Designing a minibinder against a bacterial exonuclease

The target is a bacterial exonuclease, an enzyme that removes nucleotides from the ends of nucleic acid chains.

Target sequence: MGRFVALDFETANLKRDSACQIALAVVEDNTVVETRERLIRPPSRQFTFTYVHGLTWRDVADADPFDAVWPEFEALLEGAEFIAAHNAGFDRSVLRACCERSGLEMPRTPFVCTVQMARQVWQLKRARLPDVCEALSIPLRNHHNAGADATACARIVIEARRTASPLEIRPLGSSRKRKRRSGAPRRRSRT

The site combines exposed nonpolar and aromatic side chains (Leu14, Phe49, Tyr51, Val52 and Phe90) with basic ones (Arg16, Arg92, Arg96 and Arg128). The starting binder has 65 residues and meets this surface with two helices and nearby loops.

Starting binder: SDEDEEDFFNYFMEVLEKLLEEVKKNEDGPELLEKILEEFESFEEFSPEQRERFRERFEKFREER

This is the structural model for those sequences.
Amino acid sequence: MGRFVALDFETANLKRDSACQIALAVVEDNTVVETRERLIRPPSRQFTFTYVHGLTWRDVADADPFDAVWPEFEALLEGAEFIAAHNAGFDRSVLRACCERSGLEMPRTPFVCTVQMARQVWQLKRARLPDVCEALSIPLRNHHNAGADATACARIVIEARRTASPLEIRPLGSSRKRKRRSGAPRRRSRT
Amino acid sequence: SDEDEEDFFNYFMEVLEKLLEEVKKNEDGPELLEKILEEFESFEEFSPEQRERFRERFEKFREER
Repeated sequence: MGRFVALDFETANLKRDSACQIALAVVEDNTVVETRERLIRPPSRQFTFTYVHGLTWRDVADADPFDAVWPEFEALLEGAEFIAAHNAGFDRSVLRACCERSGLEMPRTPFVCTVQMARQVWQLKRARLPDVCEALSIPLRNHHNAGADATACARIVIEARRTASPLEIRPLGSSRKRKRRSGAPRRRSRT
Repeated sequence: SDEDEEDFFNYFMEVLEKLLEEVKKNEDGPELLEKILEEFESFEEFSPEQRERFRERFEKFREER
């Protein structure tokens, strides 16, 4: 029935276009049907975040650049209702910067944040990916690997749909800041 | 978008926490710390407010040992 994807980037340094690994977990009918992962050669050899994800310039020097990698992943977005990511504004900004550098268009598929979703559904105070996975008993054995993180993110959405059926999916940027009526639940009998 | 900018900065503050933990554990910690400081201090895209926030975190780290 429903198709969505979960996206994760790892970046070499602070620059938004420094993506060095990408993964997409594809979900159909509440089942992860595929996780695809590629290394990316970033535009700079500067790696500040190796201690976080274990990747060095040496690991990616022979990898394809973003413009050669992205079309494969863009194809997986066909029919997807949304792109889920943990701290989705981060991944959206990385994707935007990489697309802009490469002369590629951003996909129109809306982004959904699994941090926000986890707080909405389970009222979790600590909502970092390992914390959410622990609370939901989702395996996360290789945290900071893009494939492992994307798959875990997909499973968070699957569990949210099972827990809060129906689940209101709120795309990133849909909030109306400083409007007081935006907090009223109109579809429920709570008032 | 402001939401993207805030999420982006918050992600890197979380990355900073992990890097600082590695500084504590690694025998090359002082060298690692210098590289982290250089990267964060020289990053032109941080606003003045963002630069102050990470400087405050670094100062707190130094006081913690």

All structures and binding outcomes described here come from computation, not experiment. Each variant is made from the best design so far and compared with it.

Variant 1. The binder receives Glu5→Thr + Glu22→Trp, both in helix 1. Glu5 forms a salt bridge with target Arg16, and Glu22 rests against target Tyr51. Predicted binding is essentially unchanged, and the starting design stays. Trp22 still meets Tyr51, while Thr5 only grazes Arg16. The binder shifts, trading some nonpolar contacts for others, so gains and losses may cancel.

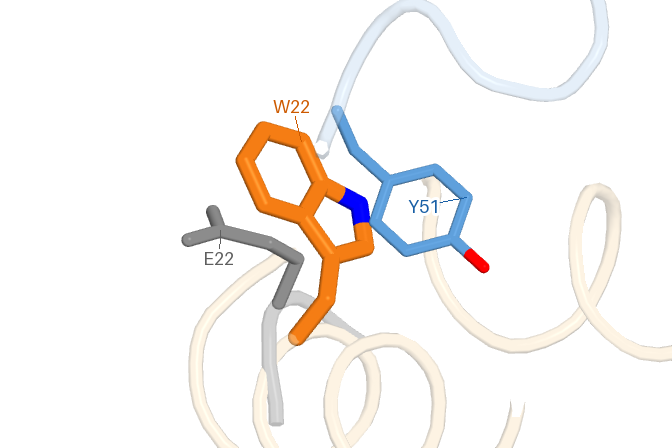
Glu22→Trp beside target Tyr51, with the old side chain in gray, the new one in orange and target residues in blue. Dashes in these pictures mark polar contacts in a single prediction; the text goes by what most predictions agree on, which may be fewer bonds.

Variant 2. Glu39→Leu changes a helix 2 residue that hydrogen-bonds to target Gln46 and the backbone of target Leu14, and lies against Leu14 and target Thr48. The modelled interaction gets weaker, and the mutation is dropped. No reliable bound structure emerges. Leucine's side chain cannot form hydrogen bonds, which suggests that nonpolar contact alone is insufficient here.

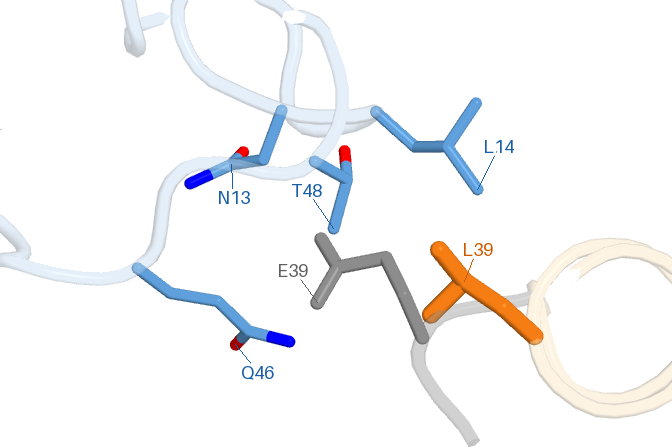
Glu39→Leu with target Leu14, Gln46 and Thr48.

Variant 3. In Asp7→Phe + Phe43→Trp, both binder side chains grow. Asp7, in helix 1, hydrogen-bonds to the backbone of target Gly89, while the loop residue Phe43 touches target Leu14 and Lys15. The pair is predicted to weaken binding greatly and is discarded. The binder's placement becomes uncertain. Losing the hydrogen bond or crowding either location could be responsible.

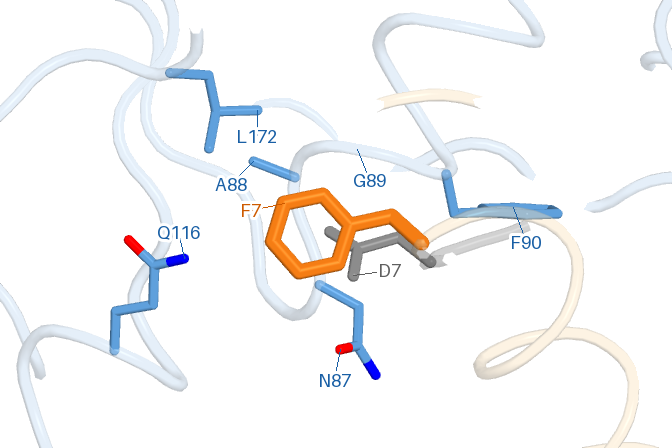
Asp7→Phe with target Asn87, Ala88, Gly89 and Phe90.

Variant 4. Glu22→Pro + Glu39→Asp alters the binder's contact with target Tyr51 and its hydrogen bonds to target Leu14 and Gln46, respectively. This is expected to hurt badly, so neither mutation is kept. There is no dependable model of the complex. Proline may disrupt helix 1, and aspartate, though still acidic, may be too short to reach the partners of Glu39.

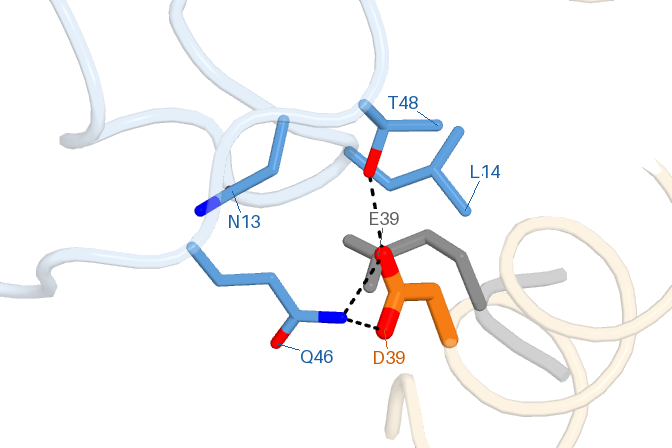
Glu39→Asp with target Leu14, Gln46 and Thr48.

Variant 5. Tyr11→Leu + Leu32→Phe removes an aromatic ring from helix 1 and adds one to helix 2. Tyr11 lies against target Phe90, and Leu32 against target Tyr51. The modelled interaction gets much weaker, and the starting design is retained. No trustworthy arrangement is found. Either change could spoil the fit against a target ring, and this variant cannot separate them.

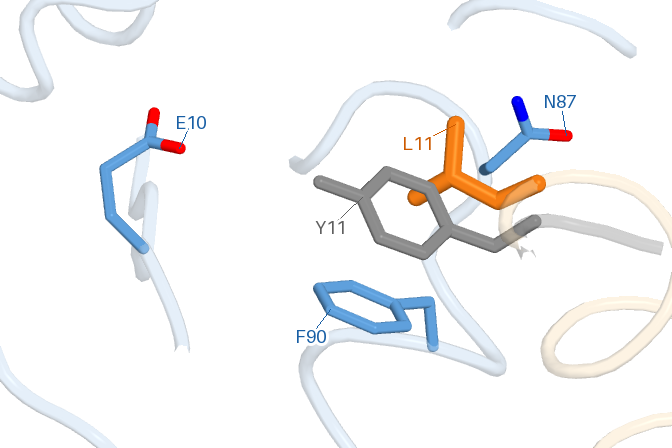
Tyr11→Leu with target Glu10, Asn87 and Phe90.

Variant 6. Glu39→Gln + Phe46→Ser changes two binder residues that touch target Leu14, the first from helix 2 and the second from a loop. The combination is predicted to be harmful and is set aside, with no clear binding geometry to inspect. Glutamine keeps the length of glutamate but not its charge, while serine gives up a large nonpolar surface. Either loss might matter.

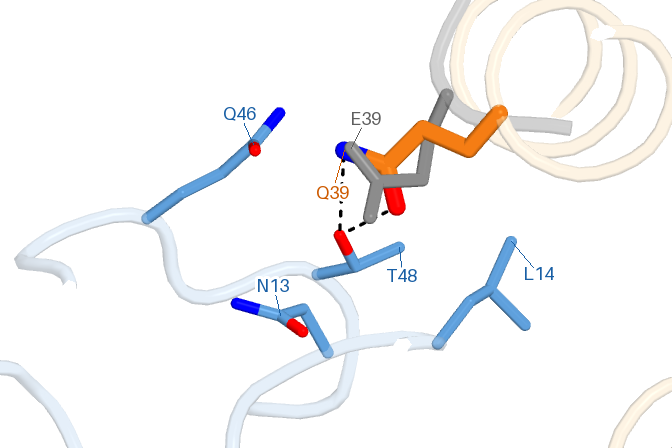
Glu39→Gln with target Leu14, Gln46 and Thr48.

Variant 7. Val15→Thr puts a hydroxyl group on a helix 1 residue that touches target Phe49. The mutation is predicted to be harmless, but offers no advantage and is not adopted. Thr15 keeps the contact with Phe49, probably because threonine has nearly the same size and branched shape as valine.

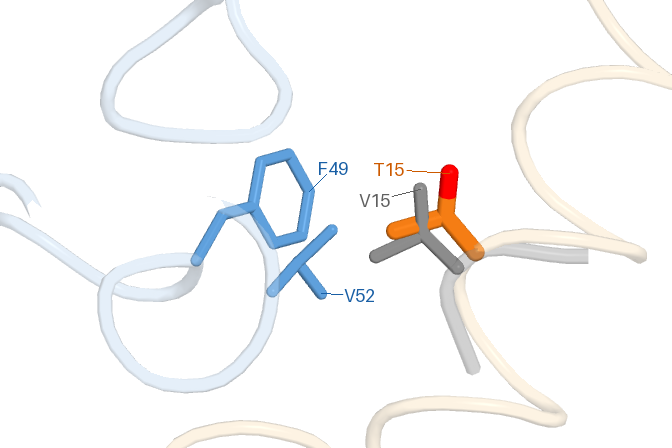
Val15→Thr with target Phe49 and Val52.

Variant 8. Phe8→Leu + Lys18→Asn changes two positions in helix 1. Phe8 sits against target Arg16 and Phe90, and Lys18 against target Val52. The modelled interaction stays about as strong, so the starting design remains. Leu8 keeps both neighbors, Asn18 exchanges Val52 for a hydrogen bond to target His144, and binder Phe12 loses touch with Phe90. A ring seems dispensable at position 8, at least in this pairing.

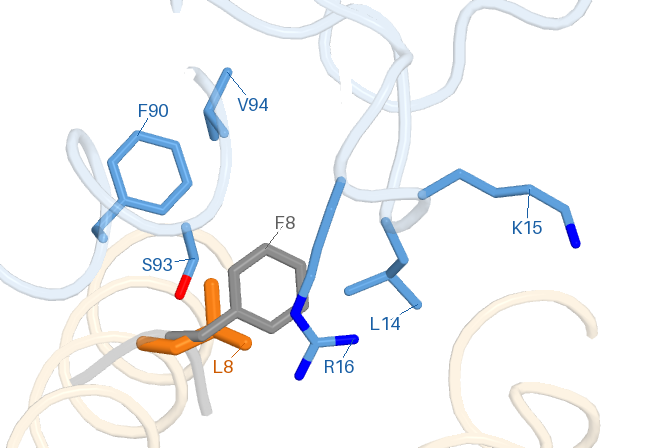
Phe8→Leu with target Leu14, Arg16 and Phe90.

Variant 9. Glu6→Arg reverses the charge of a helix 1 residue that has no persistent contact with the target. It is predicted to strengthen binding greatly, and this variant becomes the best design so far. Arg6 only brushes target Gln116, which hardly explains the gain. Nearby, binder Ser1 gains a hydrogen bond to target Arg92, binder Asp4 meets target Ser93, and binder Asp7 bonds to the backbone of target Ala88, although binder Phe43 leaves target Lys15. A positive charge may ease repulsion within this very acidic end of the helix and help it settle.

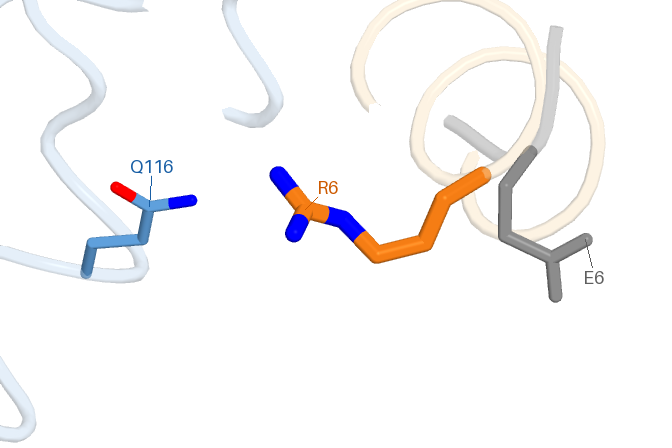
Glu6→Arg with target Gln116.

Variant 10. Tyr11→Leu is now tested alone, on the binder carrying Arg6, again replacing the ring that meets target Phe90. The mutation is predicted to be very harmful, and tyrosine stays. Leu11 still touches Phe90, but the binder loses the contacts of Asp4, Asp7 and Glu39 with target Ser93, Ala88 and Thr48, respectively. Tyrosine's broad ring may seat the helix in a way leucine cannot. This mutation could also account for much of the loss in variant 5.

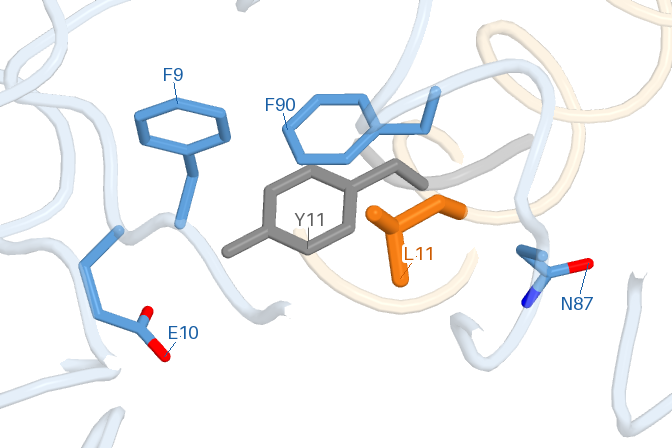
Tyr11→Leu with target Phe9, Glu10, Asn87 and Phe90.

Variant 11. Lys18→Tyr places a ring where the binder's lysine leans on target Val52. Little change in binding is predicted, and Lys18 is retained. Tyr18 reaches both Val52 and target His144, and binder Leu19 gains contact with target Tyr51. However, binder Glu22 and Asn26 lose their packing on Tyr51, and binder Lys35 loses a hydrogen bond to the backbone of target Phe47. Contact seems to be redistributed without a net benefit.

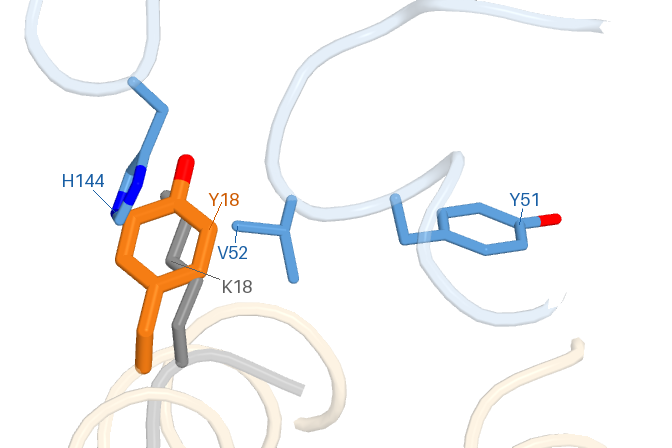
Lys18→Tyr with target Tyr51, Val52 and His144.

Variant 12. Tyr11→His + Leu19→Glu makes helix 1 more polar, where Tyr11 meets target Phe90 and Leu19 covers target Phe49 and Val52. The pair is expected to hurt and is not carried forward. Both new residues keep the same partners, so the contacts alone do not explain the loss. Histidine offers a smaller ring, and glutamate puts a charge against a nonpolar surface; either could be costly.

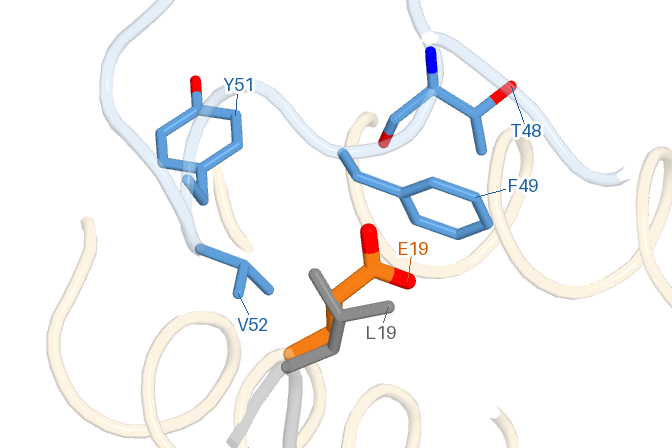
Leu19→Glu with target Phe49, Tyr51 and Val52.

Variant 13. Phe40→Met replaces a helix 2 ring that lies against target Leu14 and Phe49. Binding is predicted to weaken, so phenylalanine remains. Met40 makes only a glancing contact with Leu14 and none with Phe49. Binder Glu39 also loses its hydrogen bond to target Gln46, though binder Asp7 gains contact with target Phe90. Flexible methionine apparently fills this space less well than a rigid ring.

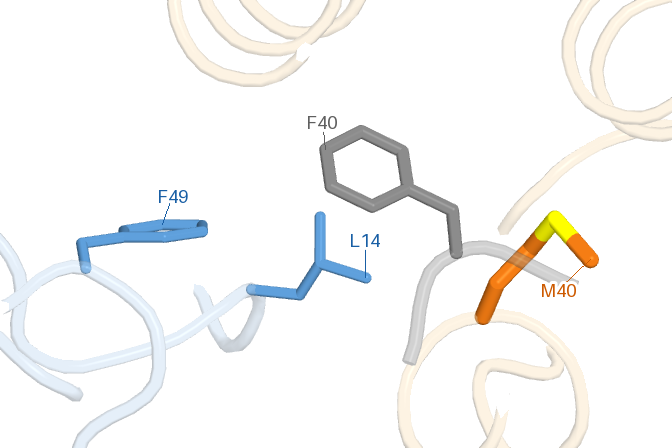
Phe40→Met with target Leu14 and Phe49.

Variant 14. Asp7→Leu + Glu14→Arg removes two acids from helix 1. Binder Asp7 hydrogen-bonds to the backbone of target Ala88 and Gly89, while binder Glu14 bonds to target Asn87 and touches target Arg128. A much weaker interaction is predicted, and both mutations are abandoned. The complex cannot be modelled with confidence. Leucine cannot replace the hydrogen bonds of Asp7, and the new arginine may repel Arg128.

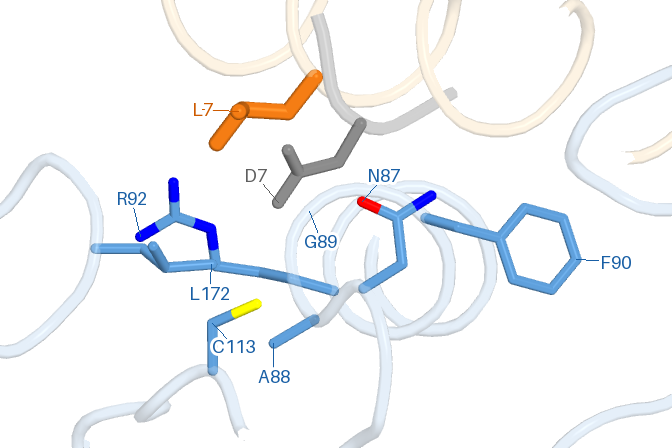
Asp7→Leu with target Asn87, Ala88, Gly89 and Arg92.

Variant 15. Asp7→Val + Glu39→Arg changes a hydrogen-bonding residue in each helix. Asp7 engages the target backbone at Ala88 and Gly89, and Glu39 now bonds to target Gln46 and Thr48. The modelled interaction weakens sharply, leaving the best design so far unchanged. No convincing placement is found. Valine lacks a polar group, and arginine donates hydrogen bonds where glutamate accepts them, so both are plausible causes.

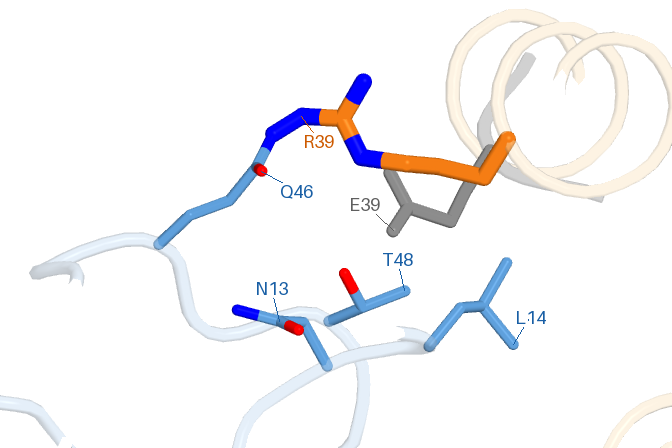
Glu39→Arg with target Leu14, Gln46 and Thr48.

Variant 16. Leu19→Phe + Lys35→Glu alters one residue in each helix. Leu19 covers target Phe49 and Val52, and Lys35 hydrogen-bonds to the backbone of target Phe47. The pair is expected to hurt considerably and is dropped. Phe19 keeps Phe49 but trades Val52 for target Tyr51, and Glu35 makes no lasting contact. Binder Glu39 and Phe40 also lose target Gln46 and Phe49, respectively. The larger ring, the lost hydrogen bond or both may unsettle helix 2.

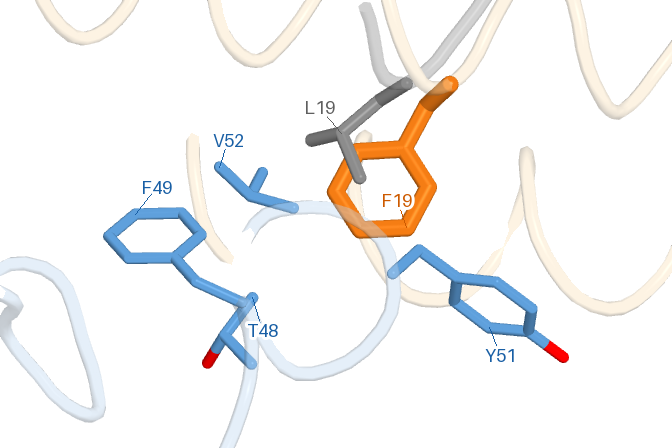
Leu19→Phe with target Phe49, Tyr51 and Val52.

Variant 17. In Phe12→Leu + Asp28→Asn, the helix 1 residue Phe12 touches target Leu14, Phe49 and Phe90, while the loop residue Asp28 only skims target Tyr51. The pair is predicted to be helpful and joins Arg6 in the best design so far. Leu12 keeps Leu14 and Phe49 but not Phe90, and Asn28 has no regular partner. Binder Val15 gains target Val52, while several contacts elsewhere disappear. These changes do not readily explain the improvement, and neither mutation can be credited alone.

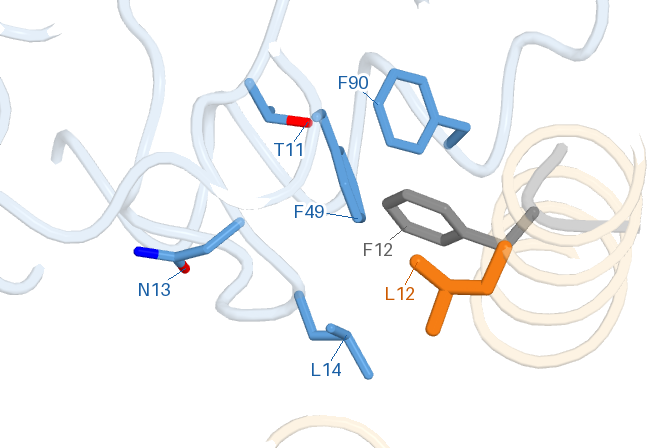
Phe12→Leu with target Leu14, Phe49 and Phe90.

Variant 18. Val15→Leu lengthens the helix 1 side chain that now touches target Phe49 and Val52. The modelled interaction gets stronger, and the mutation is kept. Leu15 has the same partners and binder Phe40 regains Phe49, although binder Leu12 and Glu39 lose their packing on target Leu14, and binder Asp4 leaves target Ser93. Leucine may fill the space better, and it favors a helix more than valine does. Both explanations fit the neutral prediction for threonine, which resembles valine in size and branching.

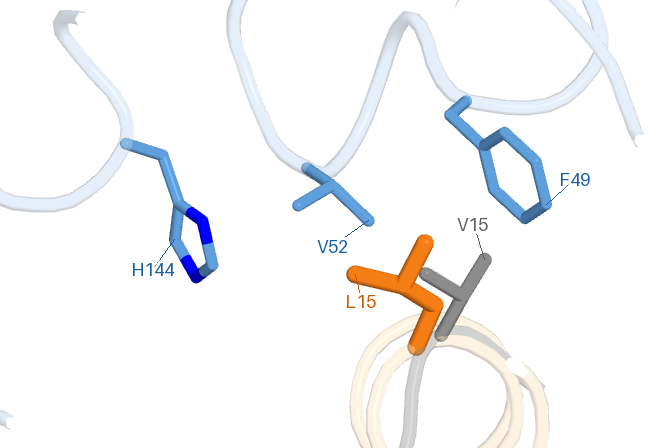
Val15→Leu with target Phe49, Val52 and His144.

The best design overall is variant 18, which carries Glu6→Arg + Phe12→Leu + Val15→Leu + Asp28→Asn. It is predicted to bind much more strongly than the starting design, and its interface is modelled with confidence.

Final binder: SDEDERDFFNYLMELLEKLLEEVKKNENGPELLEKILEEFESFEEFSPEQRERFRERFEKFREER

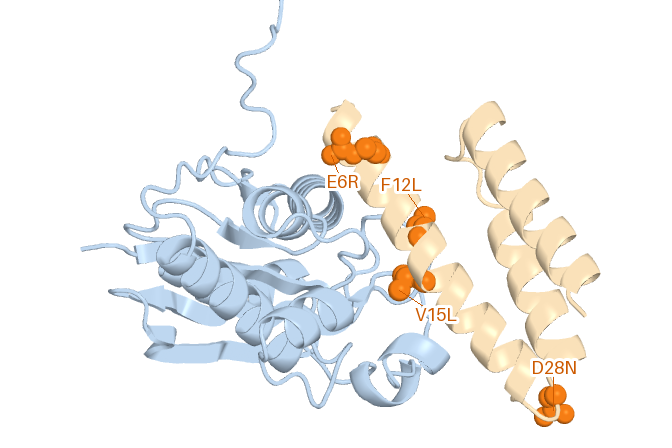
The whole final complex, with the target in pale blue, the binder in pale orange and the side chains that differ from the start as orange spheres.

For this target, the predictions favor a closely fitted nonpolar face. Binder Tyr11 meets target Phe90, binder Phe40 meets target Leu14 and Phe49, and leucines at binder positions 12, 15 and 19 gather around target Phe49, with the latter two also covering Val52. Rings are preferred to the aliphatic replacements tested at 11 and 40, whereas leucine is preferred to valine at 15. The evidence at 12 and 19 comes only from paired mutations.

Around this face, the predictions favor keeping binder Asp7 against the target backbone at Gly89 and binder Glu39 beside target Gln46 and Thr48. Every variant replacing either is predicted to bind more weakly, though only Glu39→Leu was tested alone. Binder Asp4 and Glu45 form salt bridges with target arginines, but their importance is untested. Arginine is strongly favored over glutamate at binder position 6 despite little direct contact, while positions 5, 8, 18 and 22 tolerate some substitutions.

The predictions argue against shrinking binder Tyr11 or Phe40 and against making Asp7 or Glu39 nonpolar. With less certainty, they also discourage proline within helix 1, a charge or larger ring at binder position 19, and a positive charge facing target Arg128.